# Minibinder variants against a SnoaL-like protein

The target was a SnoaL-like domain-containing protein from Pseudomonadota.

Target sequence: MSDAVTDYDHLLRSNLNRVFNERDPAKREAAIAELFVETPVMFEPTDIVQGRDAISQVAGQLLQKFGADFAFVPIATAVGHHGLARLAWQAGPRGGPVAVTGADVAEIVDGRIARLWVLLDPPT

Starting binder sequence: PTAEKYLKAFKRFSKILKDFLKENKRLRKDPKAKPTDIFAGGVVHAIIVIVTNFYRKFRRLLRAQ

Here is the predicted structure of the unmutated complex.
């Protein structure tokens, strides 16, 4: 019997790289359709982002405003079980100082992200 | 990174924050703007954290010299 265990690390790294680091909206939206349920919700510290289109728009706005060299980079292997997973990351200009650290925490349903909490570490 | 690199990053992201707030203020006044045209509060929050981090790192490195 094939392994039914979700590869949480692959899923959450794919989200980071193919959605939140992807500047081409067509590629980003295709990745969202692959990686997210039809009606996902993203929880940010001060906002709730509902739906695939809204998530794509927030990611695109962030990348456009932060500059072409800005990227999110995983800093550890994701840990997950029973449909919940966490991936720690850092972000900032590539080759420059780390701007912020945080984590994505995701609820996974049928191998796709249903809810995503974007957690920012407080300023240090 | 050196104190100079953190100061440069602080200045860069402070300008981004200033421009972001200015654009959101303009969009809130625009009768044709949609709610989705206005940048999410979460992006503003992230920029503030980034600016604070860079400033504090700059100050820390300057004091350590």
């Amino acid at each position: 019997m094939s392994d039914a265990v979700t590869d949480y690390d692959h899923l959450l790294r794919s989200n980071l790289n193919r959605v939140f680091n992807e500047r081409d909206p067509a590629k980003r939206e295709a990745a969202i359709a692959e990686l997210f349920v039809e009606t996902p919700v993203m929880f940010e510290p001060t906002d709730i982002v509902q739906g695939r289109d809204a998530i794509s728009q927030v990611a695109g706005q962030l990348l456009q405003k932060f500059g072409a060299d800005f990227a999110f980079v995983p800093i550890a292997t994701a840990v997950g079980h029973h449909g919940l997973a966490r991936l720690a990351w850092q972000a900032g200009p590539r080759g420059g100082p780390v701007a912020v650290t945080g984590a994505d925490v995701a609820e996974i349903v049928d191998g796709r992200i249903a809810r995503l909490w974007v957690l920012l570490d407080p300023p240090t | 990174p050196t104190a100079e690199k953190y100061l440069k990053a602080f200045k860069r992201f402070s300008k981004i924050l200033k421009d972001f707030l200015k654009e959101n203020k303009r969009l809130r006044k625009d009768p044709k703007a949609k709610p989705t045209d206005i940048f999410a509060g979460g992006v503003v929050h992230a920029i503030i954290v980034i600016v604070t981090n860079f400033y504090r790192k700059f100050r820390r490195l300057l004091r350590a010299q």

Nothing was measured in a lab: every structure and outcome here was a computed prediction.

## The Phe66 patch and the target's tail

The first design combined the binder swaps Phe13Ile and Phe39Met, and computed binding went down sharply from the start. Phe13, in the binder's first helix, had rested against target Phe66, Phe70 and Pro93, and Phe39, in its loop, against target Gln61 and Lys65. The variant could not be placed reliably on the target, so its contacts offered no explanation.

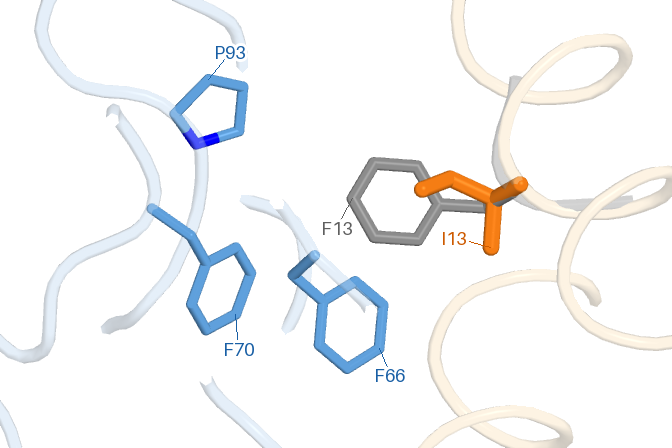
Phe13Ile beside target Phe66, Phe70 and Pro93, with the old side chain gray, the new one orange and target residues blue. The close-ups each come from a single predicted structure, whose polar contacts are dashed; the text follows the consensus of the predictions, so the two can differ.

Pro1Gln, Phe13Leu and Asp37Lys were together predicted to weaken binding greatly. Binder Pro1 had lain against target Pro97, while binder Asp37 had no consistent partner. Again no trustworthy complex emerged. Removal of the Phe13 ring was common to both designs, making it a suspect.

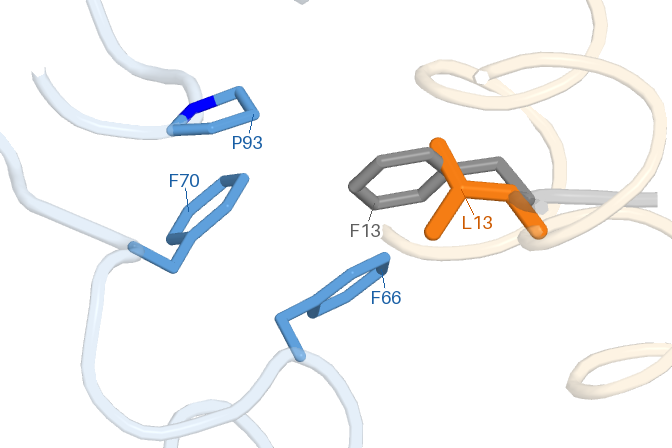
Phe13Leu with target Phe66, Phe70 and Pro93.

With Phe13Val, His45Arg and Phe54Tyr, computed binding fell steeply. The valine only grazed target Phe66, while binder Val43 lost target Phe66 and binder Ile50 lost target Phe70. In the second helix, the arginine kept target Pro45 but not Thr46, and the tyrosine added a hydrogen bond to the target's Pro97 backbone. Poorer filling of the aromatic patch probably outweighed that bond.

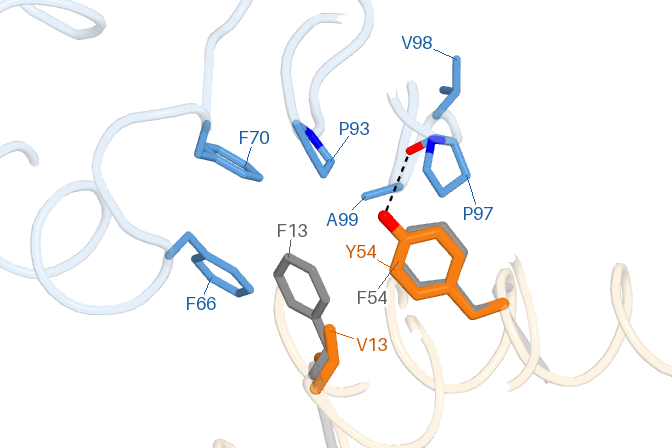
Phe54Tyr and Phe13Val among target Phe66, Phe70, Pro93 and Pro97 through Ala99.

A design carrying Lys5Leu, Val49Met and Arg56Asn lowered computed binding. Binder position 5 stayed marginal, and Met49 reached beyond target Pro123 to Leu120 and Pro122. Binder Arg56 had hydrogen-bonded to the target's Pro123 backbone and leaned on Thr124, whereas asparagine hardly met either. A looser hold on this tail may have mattered, though no swap was isolated.

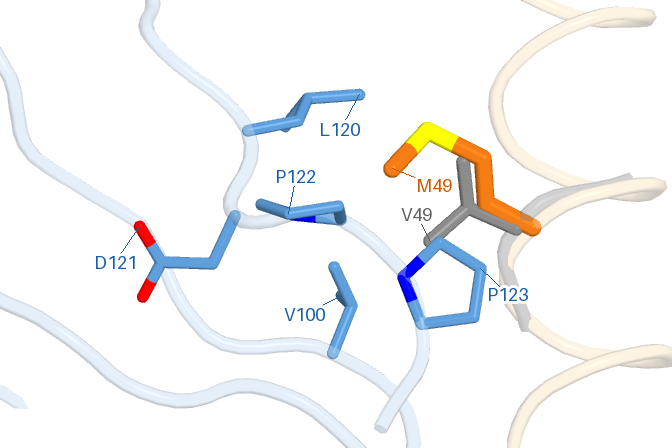
Val49Met near target Val100 and Leu120 through Pro123.

Arg12Leu, Ile50Lys and Phe54Leu sent computed binding far down, leaving the start as the working design. No dependable bound structure resulted. Binder Arg12 had formed a salt bridge with target Asp69 and a hydrogen bond to the Phe66 backbone. Binder Ile50 had sat among target Phe66, Phe70, Ala99 and Val100, and binder Phe54 against target Pro97 through Ala99. Putting a charged lysine into such nonpolar surroundings was one likely cost.

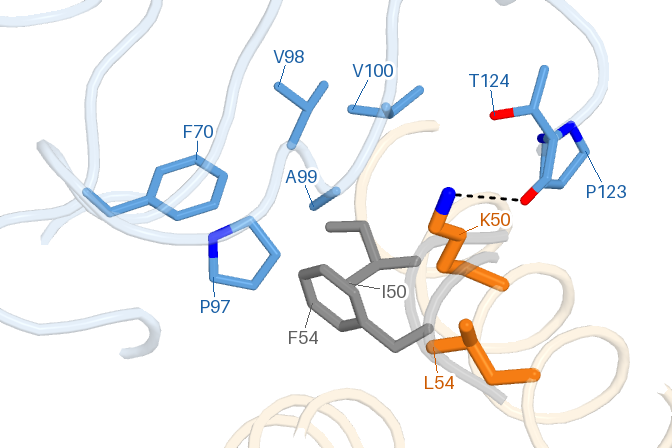
Ile50Lys and Phe54Leu with target Phe70, Pro97 through Val100, Pro123 and Thr124.

## The binder's loop and the start of its second helix

Phe39Val alone was predicted to strengthen binding. The valine kept target Gln61 and let go of Lys65. Meanwhile, the binder's Ile38 backbone gained a hydrogen bond to target Gln61, and binder Thr36 and Phe20 met target Gln57 and Phe66, respectively. A smaller side chain may have let the loop settle against the target's helix. This became the working design.

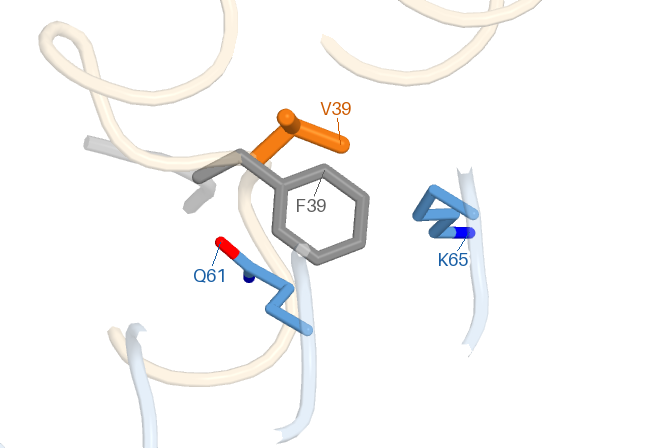
Phe39Val next to target Gln61 and Lys65.

Computed binding went up again with Gly41Pro and Ala46Met, and both were carried forward. The proline retained the backbone hydrogen bond to target Thr46 and added contact with Asp47. Where alanine had met only target Phe66, methionine also reached Leu62, Phe72 and Leu120, although binder Val49 lost target Leu120. Filling this hydrophobic space, stiffening the start of the helix, or both could explain the gain.

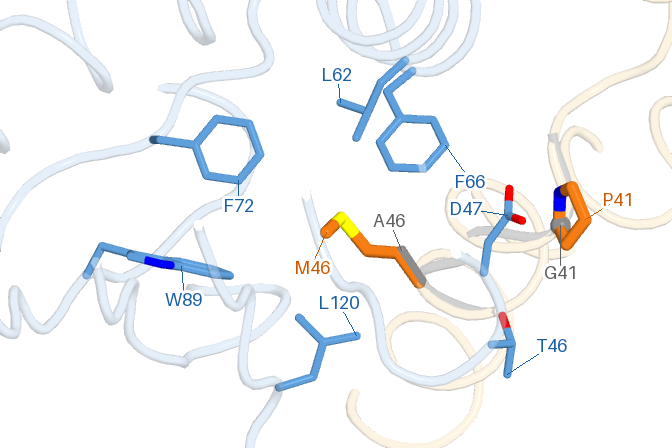
Ala46Met and Gly41Pro with target Thr46, Asp47, Leu62, Phe66, Phe72, Trp89 and Leu120.

## Around target Pro97, Gln61 and Pro123

Ala9Leu with Thr52Ile left computed binding about level, and neither was kept. The leucine made fuller contact with target Pro97, and the isoleucine stayed on target Pro123. However, binder Asn53, Phe54 and Arg56 lost their packing against target Pro123, Pro97 and Thr124, respectively, perhaps cancelling any benefit.

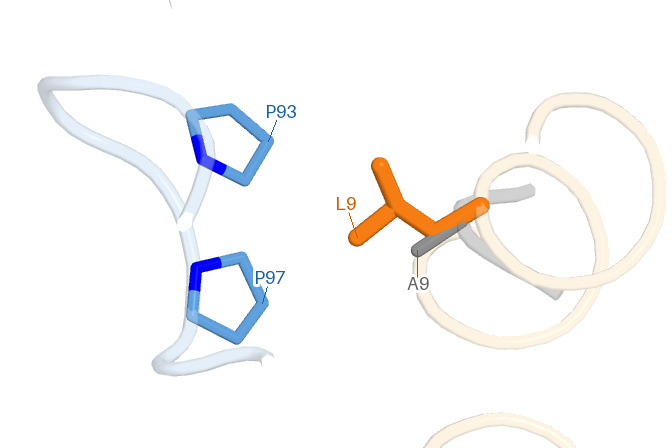
Ala9Leu near target Pro93 and Pro97.

Asp37Met made no appreciable difference to predicted binding and was not retained. Either side chain at this loop position merely brushed target Gln61, so its chemistry probably mattered little.

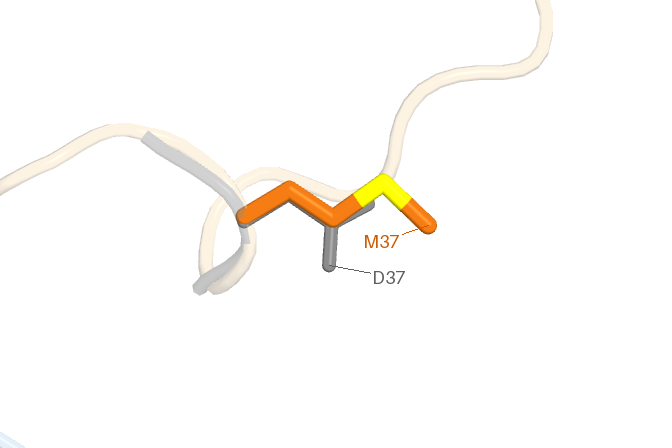
Asp37Met, with no target residue near enough to be drawn.

After Arg56Trp, computed binding held steady, and the working design kept arginine. Tryptophan gave up the hydrogen bond to the target's Pro123 backbone but still covered Pro123 and Thr124. That bond therefore seemed dispensable when packing remained.

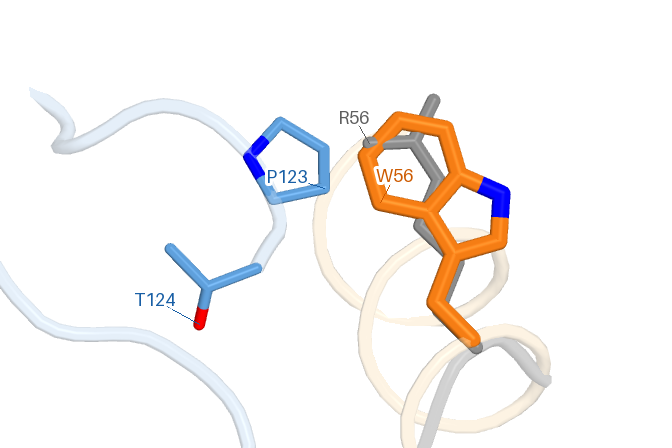
Arg56Trp alongside target Pro123 and Thr124.

## The helical face and its edges

Ile50Leu was predicted to weaken binding and was set aside. Leucine met the same target residues: Phe66, Phe70, Ala99 and Val100. Around it, binder Met46 lost target Leu62, and binder Val49 and Thr52 lost target Pro123. In exchange, Val49 regained target Leu120 and binder Lys57 hydrogen-bonded to the target's Val98 backbone. Isoleucine's branching near the backbone may have seated the helix better.

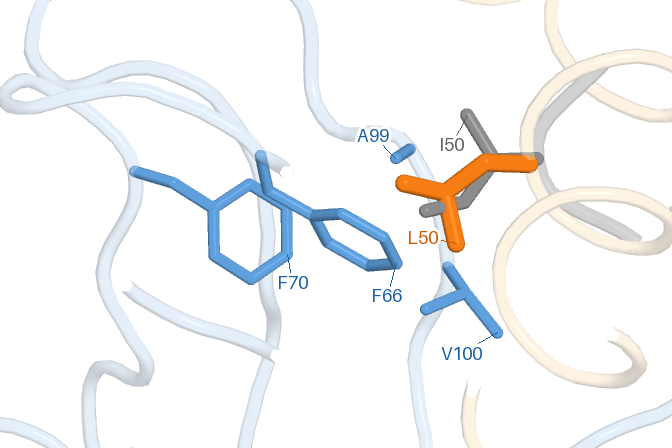
Ile50Leu amid target Phe66, Phe70, Ala99 and Val100.

Pairing Phe13Met with His45Thr brought a large drop in computed binding, so the working design stood. Methionine touched target Phe66 instead of Phe70 and Pro93, and binder Arg12 lost its salt bridge to target Asp69. Threonine hydrogen-bonded to target Thr46 but left Pro45. The pattern again suggested a need for the binder's Phe13 ring, although it was never swapped alone.

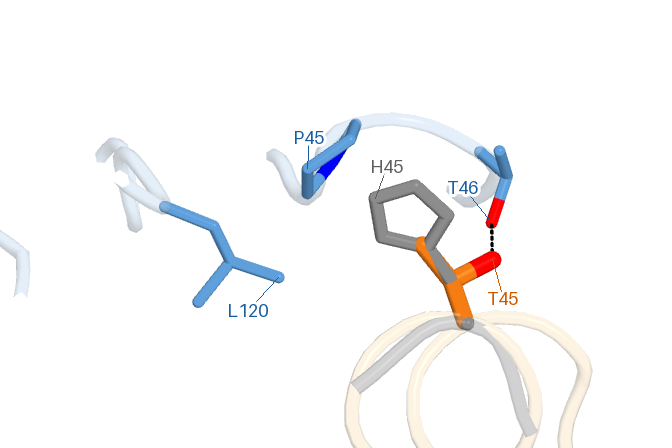
His45Thr with target Pro45, Thr46 and Leu120.

Lys5Gly and Arg56Tyr left predicted binding essentially unchanged and were not adopted. Binder position 5 still only skimmed target Pro97. Tyrosine, like tryptophan, lay against target Pro123 and Thr124 without arginine's hydrogen bond.

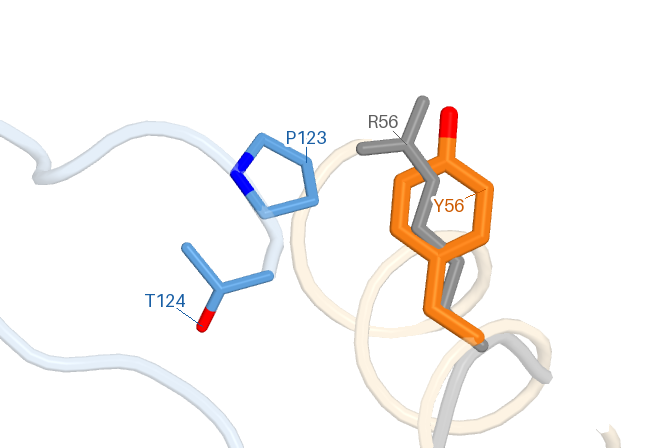
Arg56Tyr beside target Pro123 and Thr124.

Phe20Val, Ile47Leu and Phe54Tyr raised computed binding, and all entered the working design. The valine kept target Lys65 but released Phe66, which the leucine continued to touch. The tyrosine preserved the ring's contacts and hydrogen-bonded to the target's Pro97 backbone. Binder Ile16 and Val39 also gained target Lys65, and binder Thr36 formed a backbone hydrogen bond to target Gln61. The added hydroxyl or a closer fit along the target's helix may have helped, though Phe54Tyr had not rescued the earlier design containing Phe13Val.

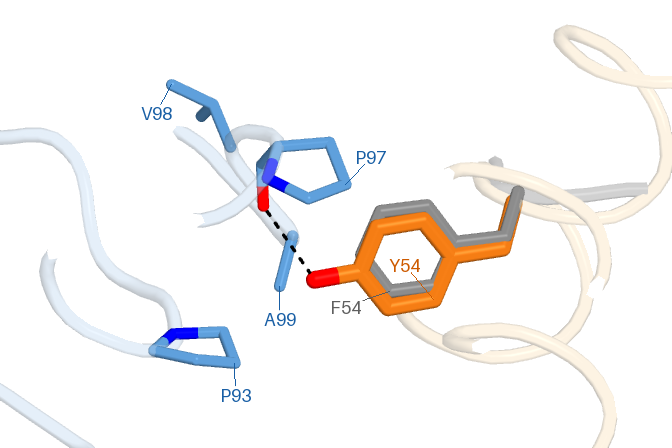
Phe54Tyr with target Pro93, Pro97, Val98 and Ala99.

Computed binding stayed much the same with His45Phe and Arg56Leu, which were not carried forward. Phenylalanine kept target Pro45 and Thr46 and added Leu120, while leucine rested on target Pro123 and Thr124 without a hydrogen bond. The extra nonpolar contact brought no evident net benefit.

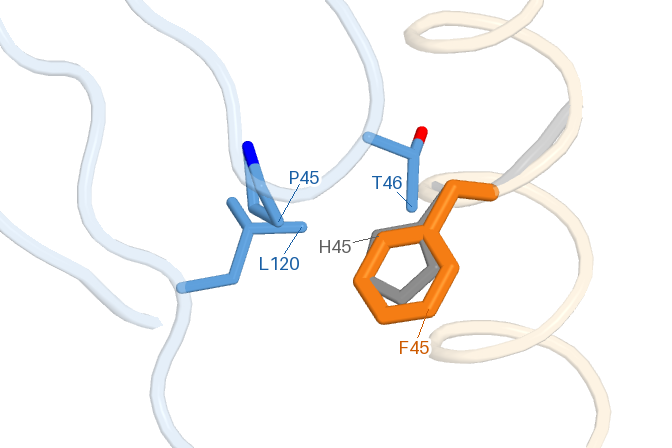
His45Phe near target Pro45, Thr46 and Leu120.

Ile38Ser plus Leu47Trp was predicted to weaken binding severely. Serine preserved the loop's backbone hydrogen bond to target Gln61. Tryptophan reached target Lys65 as well as Phe66, but binder Ile16 lost both and binder Val20 lost target Lys65. The bulky ring plausibly crowded the first helix away, though an effect of the serine could not be excluded.

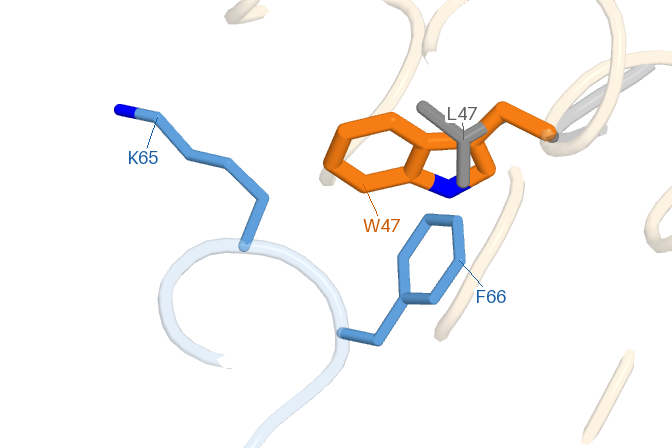
Leu47Trp against target Lys65 and Phe66.

## The whole interface

The best design overall carried Phe20Val, Phe39Val, Gly41Pro, Ala46Met, Ile47Leu and Phe54Tyr. Its interface was confidently modelled, and its computed binding was far above the start's.

Final binder sequence: PTAEKYLKAFKRFSKILKDVLKENKRLRKDPKAKPTDIVAPGVVHMLIVIVTNYYRKFRRLLRAQ

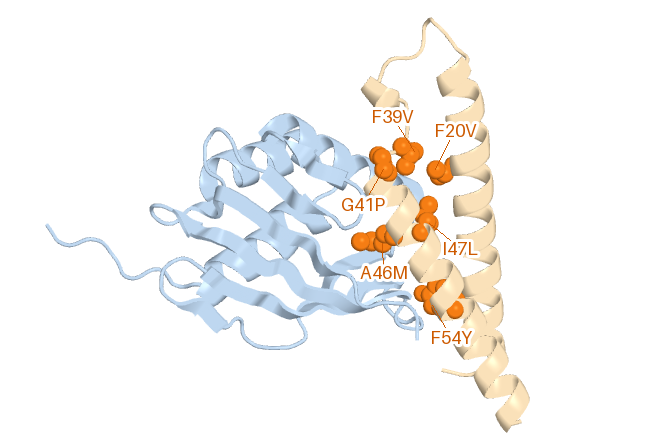
The final complex, with the target pale blue, the binder pale orange and side chains differing from the start as orange spheres.

The predictions favored a closely fitted nonpolar surface over target Phe66 and its neighbors. On the binder, that meant phenylalanine at 13, isoleucine at 50, a long methionine at 46 and a medium aliphatic residue at 47. Around this core they favored valine over phenylalanine at 39, proline at 41, valine at 20 and a tyrosine at 54 reaching the target's Pro97 backbone. Of these preferences, only those at 39 and 50 rested on single swaps.

The favored design also kept binder Arg12 paired with target Asp69, and binder Asn53, Lys57 and Arg60 hydrogen-bonded to target Thr124. Binder position 56 accepted arginine, aromatic residues or leucine, all able to cover the target's tail. The predictions argued against replacing binder Phe13 or Ile50 and, less directly, against tryptophan at 47 or a short polar side chain at 56.